Engineer: The target is NADH-quinone reductase from Colwelliaceae, possibly just one domain of it.

Target sequence: MDLTIKSFEGNIYLITENGAIVTGKDNNPLRFDSISEIKEYYRGNMPDRVSLEQHTPYDEMCGLQSSTEPLTLRLQW

Starting binder: SRLLSKEEFERRSEEIDRMFEEAFKDPELMERIRRLYSPSTVRRFKSYGYMGPKMLREIRDVLGEENGQEVLEEKEEVAREMYEAVKEARAQ

Computed backbone of the complex, before any changes:
């Protein structure tokens, strides 16, 4: 399974599995406060590949052109 | 390259973060940079600037020293690029 960690301002992390957002019991995206919490979530079920997406606040979201994707780094797990 | 000790990693993480923080706290400087450089270049500066020392430490400690060092070295390369952008913007 391919894990993507989405990092947002304010120590907010969301995750996707094979491109699908991971949700909690209330069908809202699971929120994590650290990468350590994410690794603990996958204890015993390690992903095959991990990527980190770094999102930026407001000034990129308000642009007329949104053709650039967020910074994405491939990590060895 | 050789893996850094934890102390060296932390020191370098803090040093480059200060450069980004000082620039980001100056809205007039950042506006000049936005006029001189492409939106993708400015986005690149901000993306790496927002990956602070705490996040770099977590990547190193949780995902491994090689991952941490690769990200730190990439941020350092971008820090050099941003330093040149700051110099150009201040010369205006």
């Amino acid at each position: 399974m391919d894990l993507t960690i989405k990092s947002f301002e304010g120590n907010i992390y969301l995750i996707t599995e094979n491109g699908a957002i991971v949700t909690g019991k209330d069908n809202n995206p699971l929120r994590f406060d650290s990468i350590s919490e994410i690794k603990e979530y996958y204890r015993g079920n390690m992903p095959d590949r991990v990527s980190l997406e770094q999102h930026t606040p407001y000034d990129e979201m308000c642009g007329l052109q949104s053709s650039t994707e967020p910074l994405t780094l491939r990590l060895q797990w | 390259s050789r893996l850094l000790s934890k102390e060296e990693f932390e020191r370098r993480s803090e040093e480059i973060d200060r450069m980004f923080e000082e620039a980001f706290k100056d809205p007039e400087l950042m506006e000049r940079i936005r006029r001189l450089y492409s939106p993708s270049t400015v986005r690149r500066f901000k993306s790496y600037g927002y990956m602070g020392p705490k996040m770099l430490r977590e990547i190193r400690d949780v995902l491994g020293e090689e991952n941490g060092q690769e990200v730190l070295e990439e941020k350092e390369e971008v820090a050099r690029e941003m330093y040149e952008a700051v110099k150009e913007a201040r010369a205006q």

Analyst: Every structure and effect here comes from prediction, with no binding measured.

Engineer: Does the binder mutation E58Y improve affinity?

Analyst: No, predicted affinity drops sharply. Glu58, in binder helix 4, lies against the target's Ser34 and hydrogen-bonds to the backbone of Ile35. With tyrosine, no reliable complex emerges, perhaps because a bulky ring cannot reproduce that bond. The starting design remains the baseline.

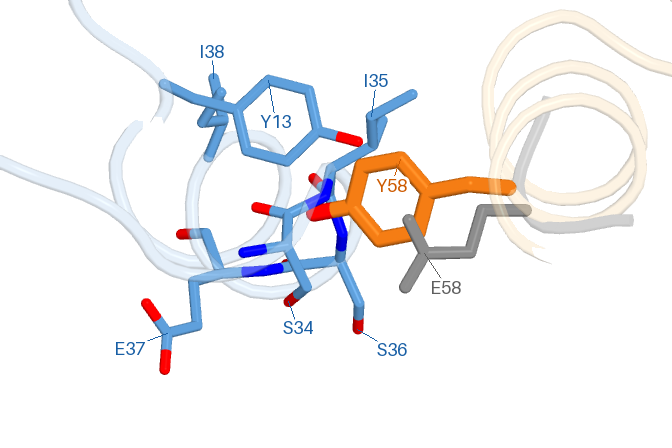
E58Y laid onto the earlier pose near target Tyr13, Ser34 and Ile35, with the old side chain gray, the new one orange and target residues blue. Only one of the repeated predictions is pictured each time, with dashes for its possible hydrogen bonds; the text follows the consensus of the predictions, so the two can differ.

Engineer: Which direction does binding move with M51Q?

Analyst: Downward, in the prediction. The binder's loop residue Met51 rests on target Gln54 and Leu73, while the glutamine variant's placement is uncertain. A polar amide probably suits the leucine less well than a hydrophobic side chain does.

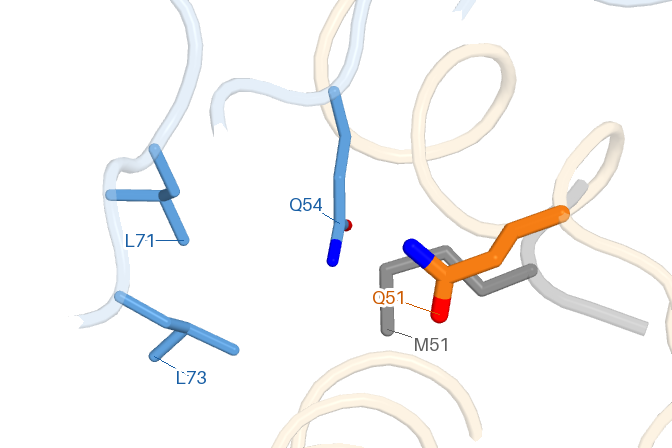
M51Q beside target Gln54, Leu71 and Leu73.

Engineer: Does M55V+L63N leave binding intact?

Analyst: Yes, and it is predicted to improve it, so this becomes the baseline. Both mutations sit in helix 4. Met55 packs against target Leu52, whereas valine only grazes it and its neighbours. Leu63 touches target Ile35, Leu75 and Trp77; asparagine keeps Leu75 and hydrogen-bonds to the backbone of Gln76, a bond the binder's Asn67 loses. Binder Met51 also gains target Leu71. Neither mutation can be credited alone.

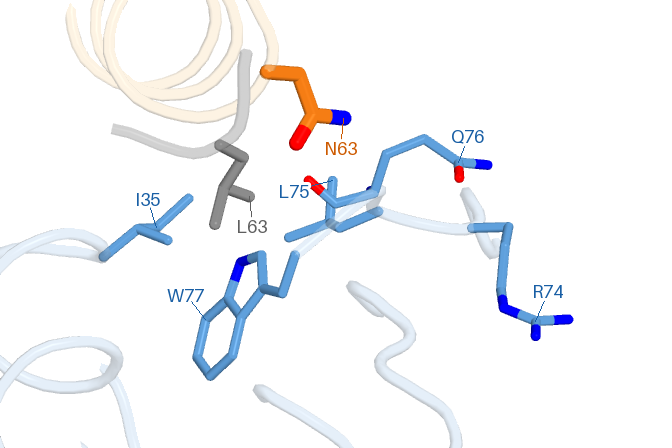
L63N among target Ile35, Leu75, Gln76 and Trp77.

Engineer: Would S47Q help or hurt the interaction?

Analyst: Hurt, and badly, by prediction. Ser47 in helix 3 sits against target Leu71, and with glutamine the binder finds no convincing position. There may be too little room for a long side chain.

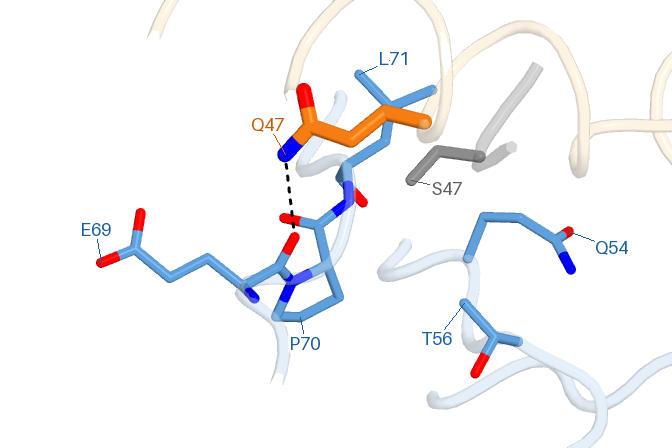
S47Q near target Gln54, Thr56 and Leu71.

Engineer: Weaker or stronger: the binder with M51D+V71L?

Analyst: Much weaker, as modelled, with no dependable pose. Met51 covers target Gln54, Leu71 and Leu73, and Val71 in binder helix 5 brushes Leu73. Placing a charge against leucines is plausibly costly, though the larger residue at 71 could contribute.

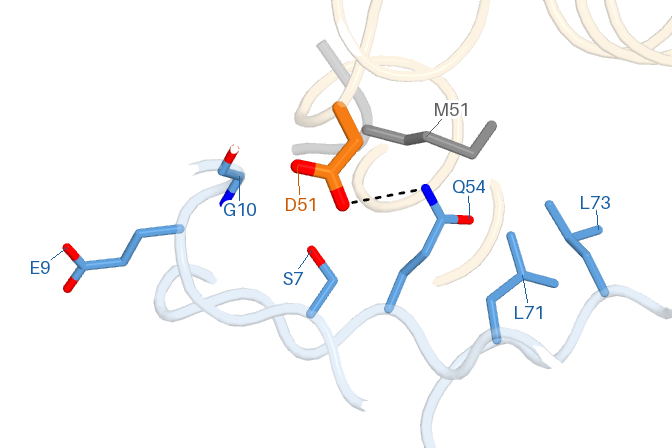
M51D facing target Gln54, Leu71 and Leu73.

Engineer: Does V55A improve affinity?

Analyst: No, computed affinity falls steeply and the docking becomes uncertain. Val55 only skims target residues such as Tyr13, Leu52 and Gln54, so its contacts hardly explain this. Methionine and valine may both supply hydrophobic bulk that alanine lacks.

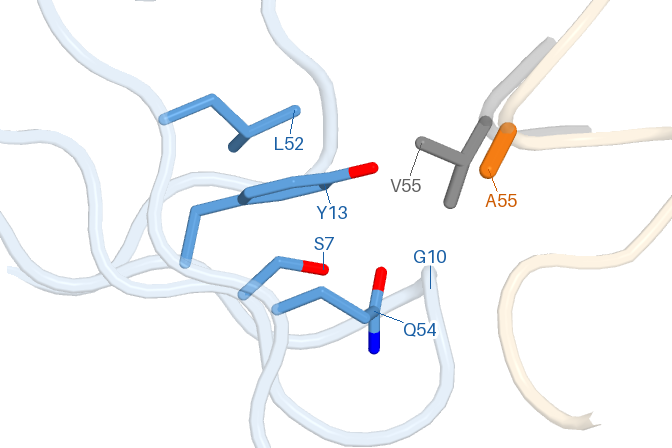
V55A near target Tyr13, Leu52 and Gln54.

Engineer: Which way does binding move with Y50E+M51I?

Analyst: Far downward, in the prediction, leaving no trustworthy pose. Tyr50 in helix 3 lies on target Thr56 and Pro57, next to Met51 on its leucine patch. Trading a ring for a charge could be responsible, as could trading a flexible chain for a branched one.

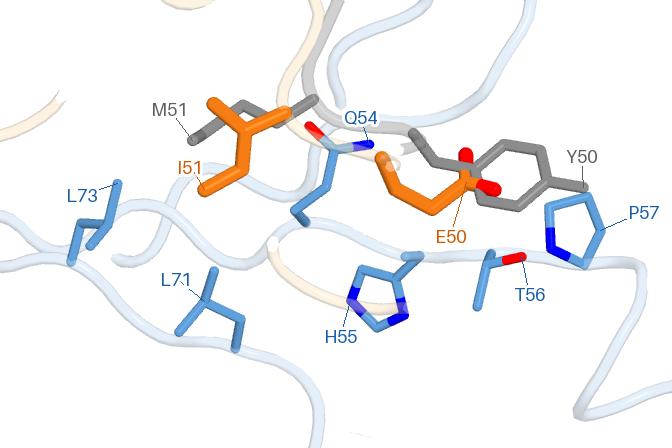
Y50E+M51I by target Thr56, Pro57, Leu71 and Leu73.

Engineer: Does R43E+N67T leave binding intact?

Analyst: Yes, predicted binding improves, giving a new baseline. Arg43 in helix 3 forms a salt bridge with target Asp59, touches Thr68 and hydrogen-bonds to the backbone of Glu69. Glutamate keeps only Thr68. In helix 5, Thr67 gives up asparagine's faint contact with target Gln76. The binder's Asn63 gains a hydrogen bond to target Trp77, but the contacts don't clearly explain the improvement.

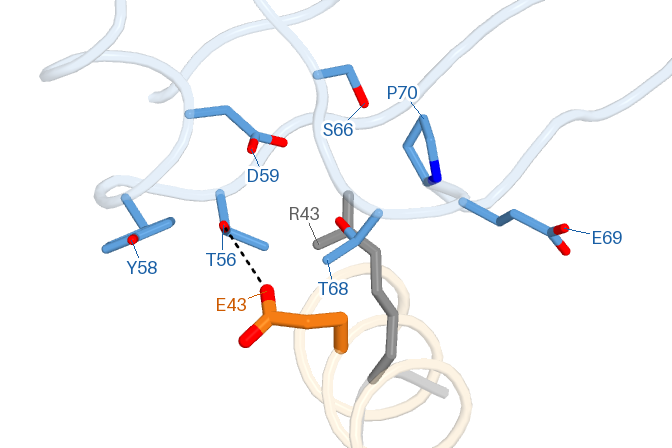
R43E near target Asp59, Thr68 and Glu69.

Engineer: Would Y50Q help or hurt?

Analyst: It is predicted to hurt greatly. Glutamine keeps target Thr56 and picks up Gln54, but loses Pro57. Aromatic rings stack well on proline, so that lost contact is a likely cause.

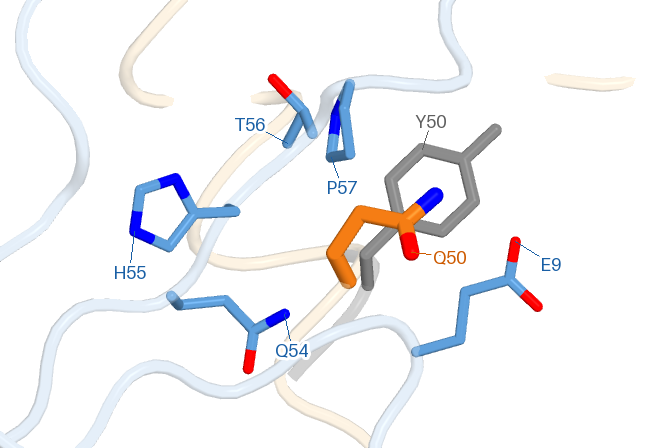
Y50Q beside target Gln54, Thr56 and Pro57.

Engineer: Weaker or stronger with K54E?

Analyst: Weaker, as computed. Lys54 in helix 4 leans on target Asn11 and hydrogen-bonds to the backbone of Asp33. Glutamate bonds to Asn11 instead, and the binder's Glu58 loses a hydrogen bond to target Tyr13, though new ones form with Ser36 and Lys39. Lysine can donate a hydrogen bond to a backbone carbonyl and glutamate cannot, which may be the difference.

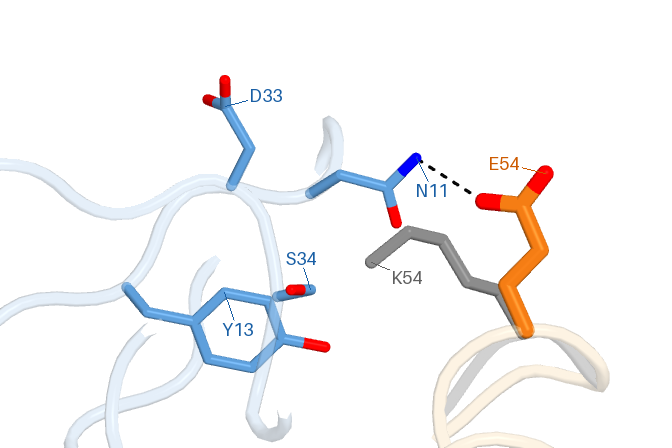
K54E near target Asn11, Tyr13 and Asp33.

Engineer: Does Y48V+Y50I improve affinity?

Analyst: No, predicted affinity plunges, and the binder has no settled placement. In helix 3, Tyr48 covers target Leu71, while Tyr50 covers Thr56 and Pro57. Smaller branched side chains probably cannot replace those broad surfaces, but the two effects can't be separated.

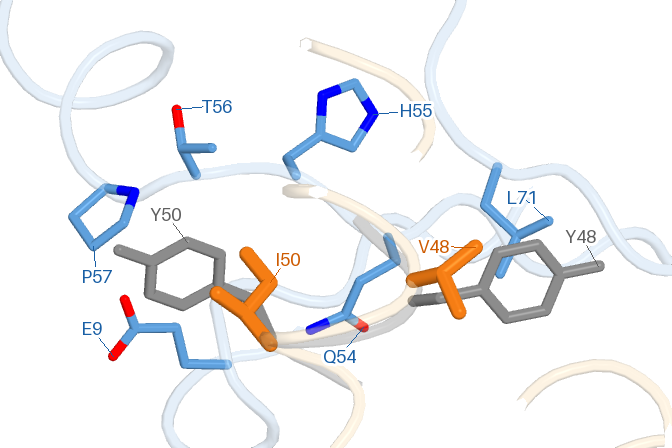
Y48V+Y50I near target Thr56, Pro57 and Leu71.

Engineer: Which direction does binding go with K46M+E58N?

Analyst: Steeply downward, in the prediction, with no credible complex. Lys46 in helix 3 hardly reaches target Thr56. Glu58 holds much more, packing on target Tyr13, Ser34 and Ile35 and hydrogen-bonding to Tyr13 and the Ile35 backbone. That makes the shorter, neutral asparagine the likelier cause.

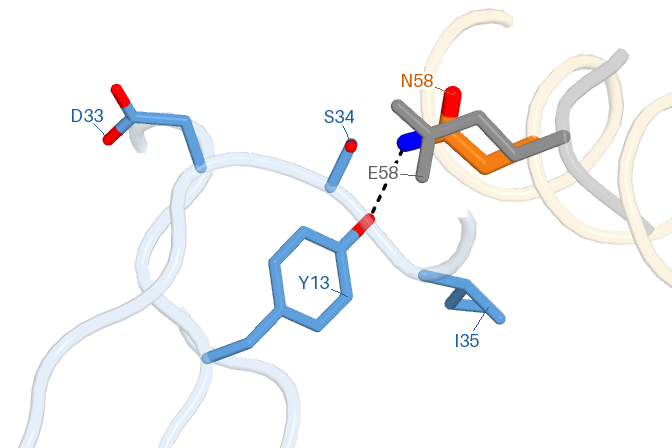
E58N by target Tyr13, Ser34 and Ile35.

Engineer: Does E58M leave binding intact?

Analyst: No, it severely impairs predicted binding, and the pose is again unreliable. Methionine has the reach but no carboxylate to accept those hydrogen bonds. Together with tyrosine and asparagine, it suggests the site needs both glutamate's length and its acidic tip.

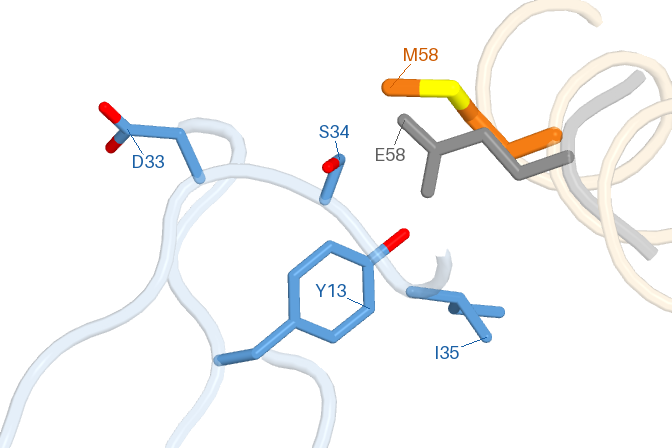
E58M laid onto the earlier pose near target Tyr13, Ser34 and Ile35.

Engineer: Would F24L+K46V help or hurt?

Analyst: Help, by prediction, and the pair joins the baseline. Position 24 in helix 1 makes no lasting target contact with either residue. Val46 packs on target Thr56 and Tyr58, where lysine only brushes Thr56, although binder Asn63 loses its bond to target Trp77. The added packing may be the benefit, but an indirect effect of Leu24 remains possible.

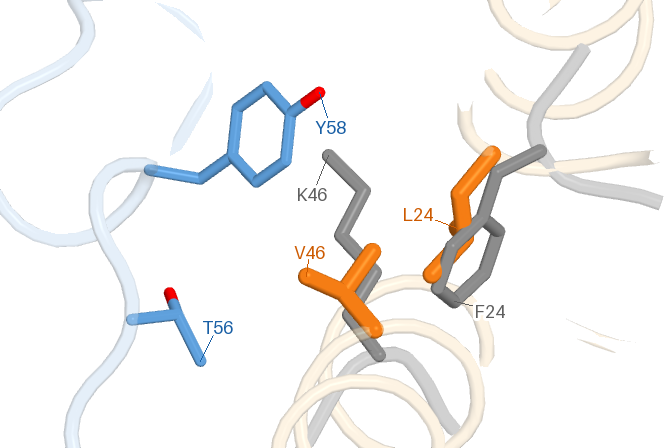
F24L+K46V, with target Thr56 and Tyr58.

Engineer: Weaker or stronger with P39T+Y50I?

Analyst: Far weaker, as modelled. At position 39 in helix 3, proline and threonine both just graze target Thr68. Ile50 still touches target Thr56 and Pro57, while binder Val46 loses target Tyr58. The contacts explain little: the missing ring may matter, or removing proline may alter the helix.

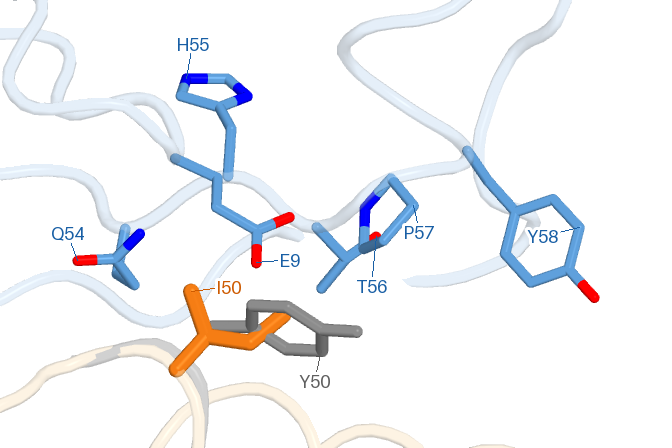
Y50I beside target Thr56, Pro57 and Tyr58.

Engineer: Does S47G improve affinity?

Analyst: Yes, predicted affinity improves, and the mutation is kept. Serine presses on target Leu71, whereas glycine only lightly meets Gln54, Thr56 and Leu71. The binder's Glu43 gains contacts with target Glu69 and Pro70. Removing the side chain may let helix 3 settle closer, which also fits glutamine's poor result.

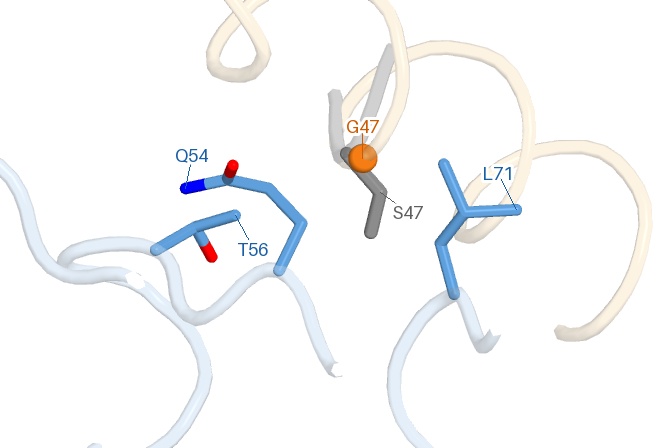
S47G near target Gln54, Thr56 and Leu71.

Engineer: Which design comes out best overall?

Analyst: That one, carrying F24L+R43E+K46V+S47G+M55V+L63N+N67T. It is predicted to bind far better than the start, with a confidently modelled interface.

Final binder: SRLLSKEEFERRSEEIDRMFEEALKDPELMERIRRLYSPSTVERFVGYGYMGPKVLREIRDVNGEETGQEVLEEKEEVAREMYEAVKEARAQ

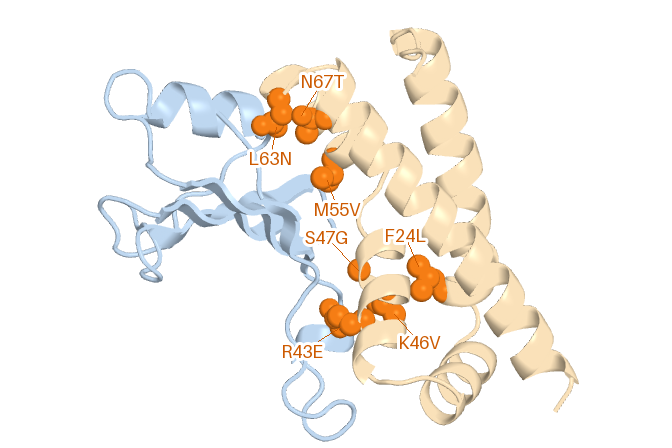
The whole final complex, with the target pale blue, the binder pale orange and side chains that differ from the start as orange spheres.

Engineer: What does this target want from a binder?

Analyst: In helix 3 and the following loop, the predictions favor aromatic Tyr50 over target Thr56 and Pro57, and hydrophobic Met51 against Gln54 and Leu73. They favor glycine at binder position 47. With evidence only from paired mutations, they also support Tyr48 on target Leu71 and Val46 on target Thr56.

In helix 4, they favor Glu58 hydrogen-bonding to target Tyr13 and the Ile35 backbone, Lys54 reaching the target's Asp33 backbone, and more bulk than alanine at 55. The binder's Val62, never varied, packs on target Ile35, Ser36, Lys39 and Trp77. Asn63 and Glu43 each arrive in a pair, and Glu43 sits near the like-charged target Asp59, so neither is a firm requirement.

On the binder, the predictions argue against a long side chain at 47, losing the ring at 50, polar residues at 51, an acid at 54 and replacing the glutamate at 58.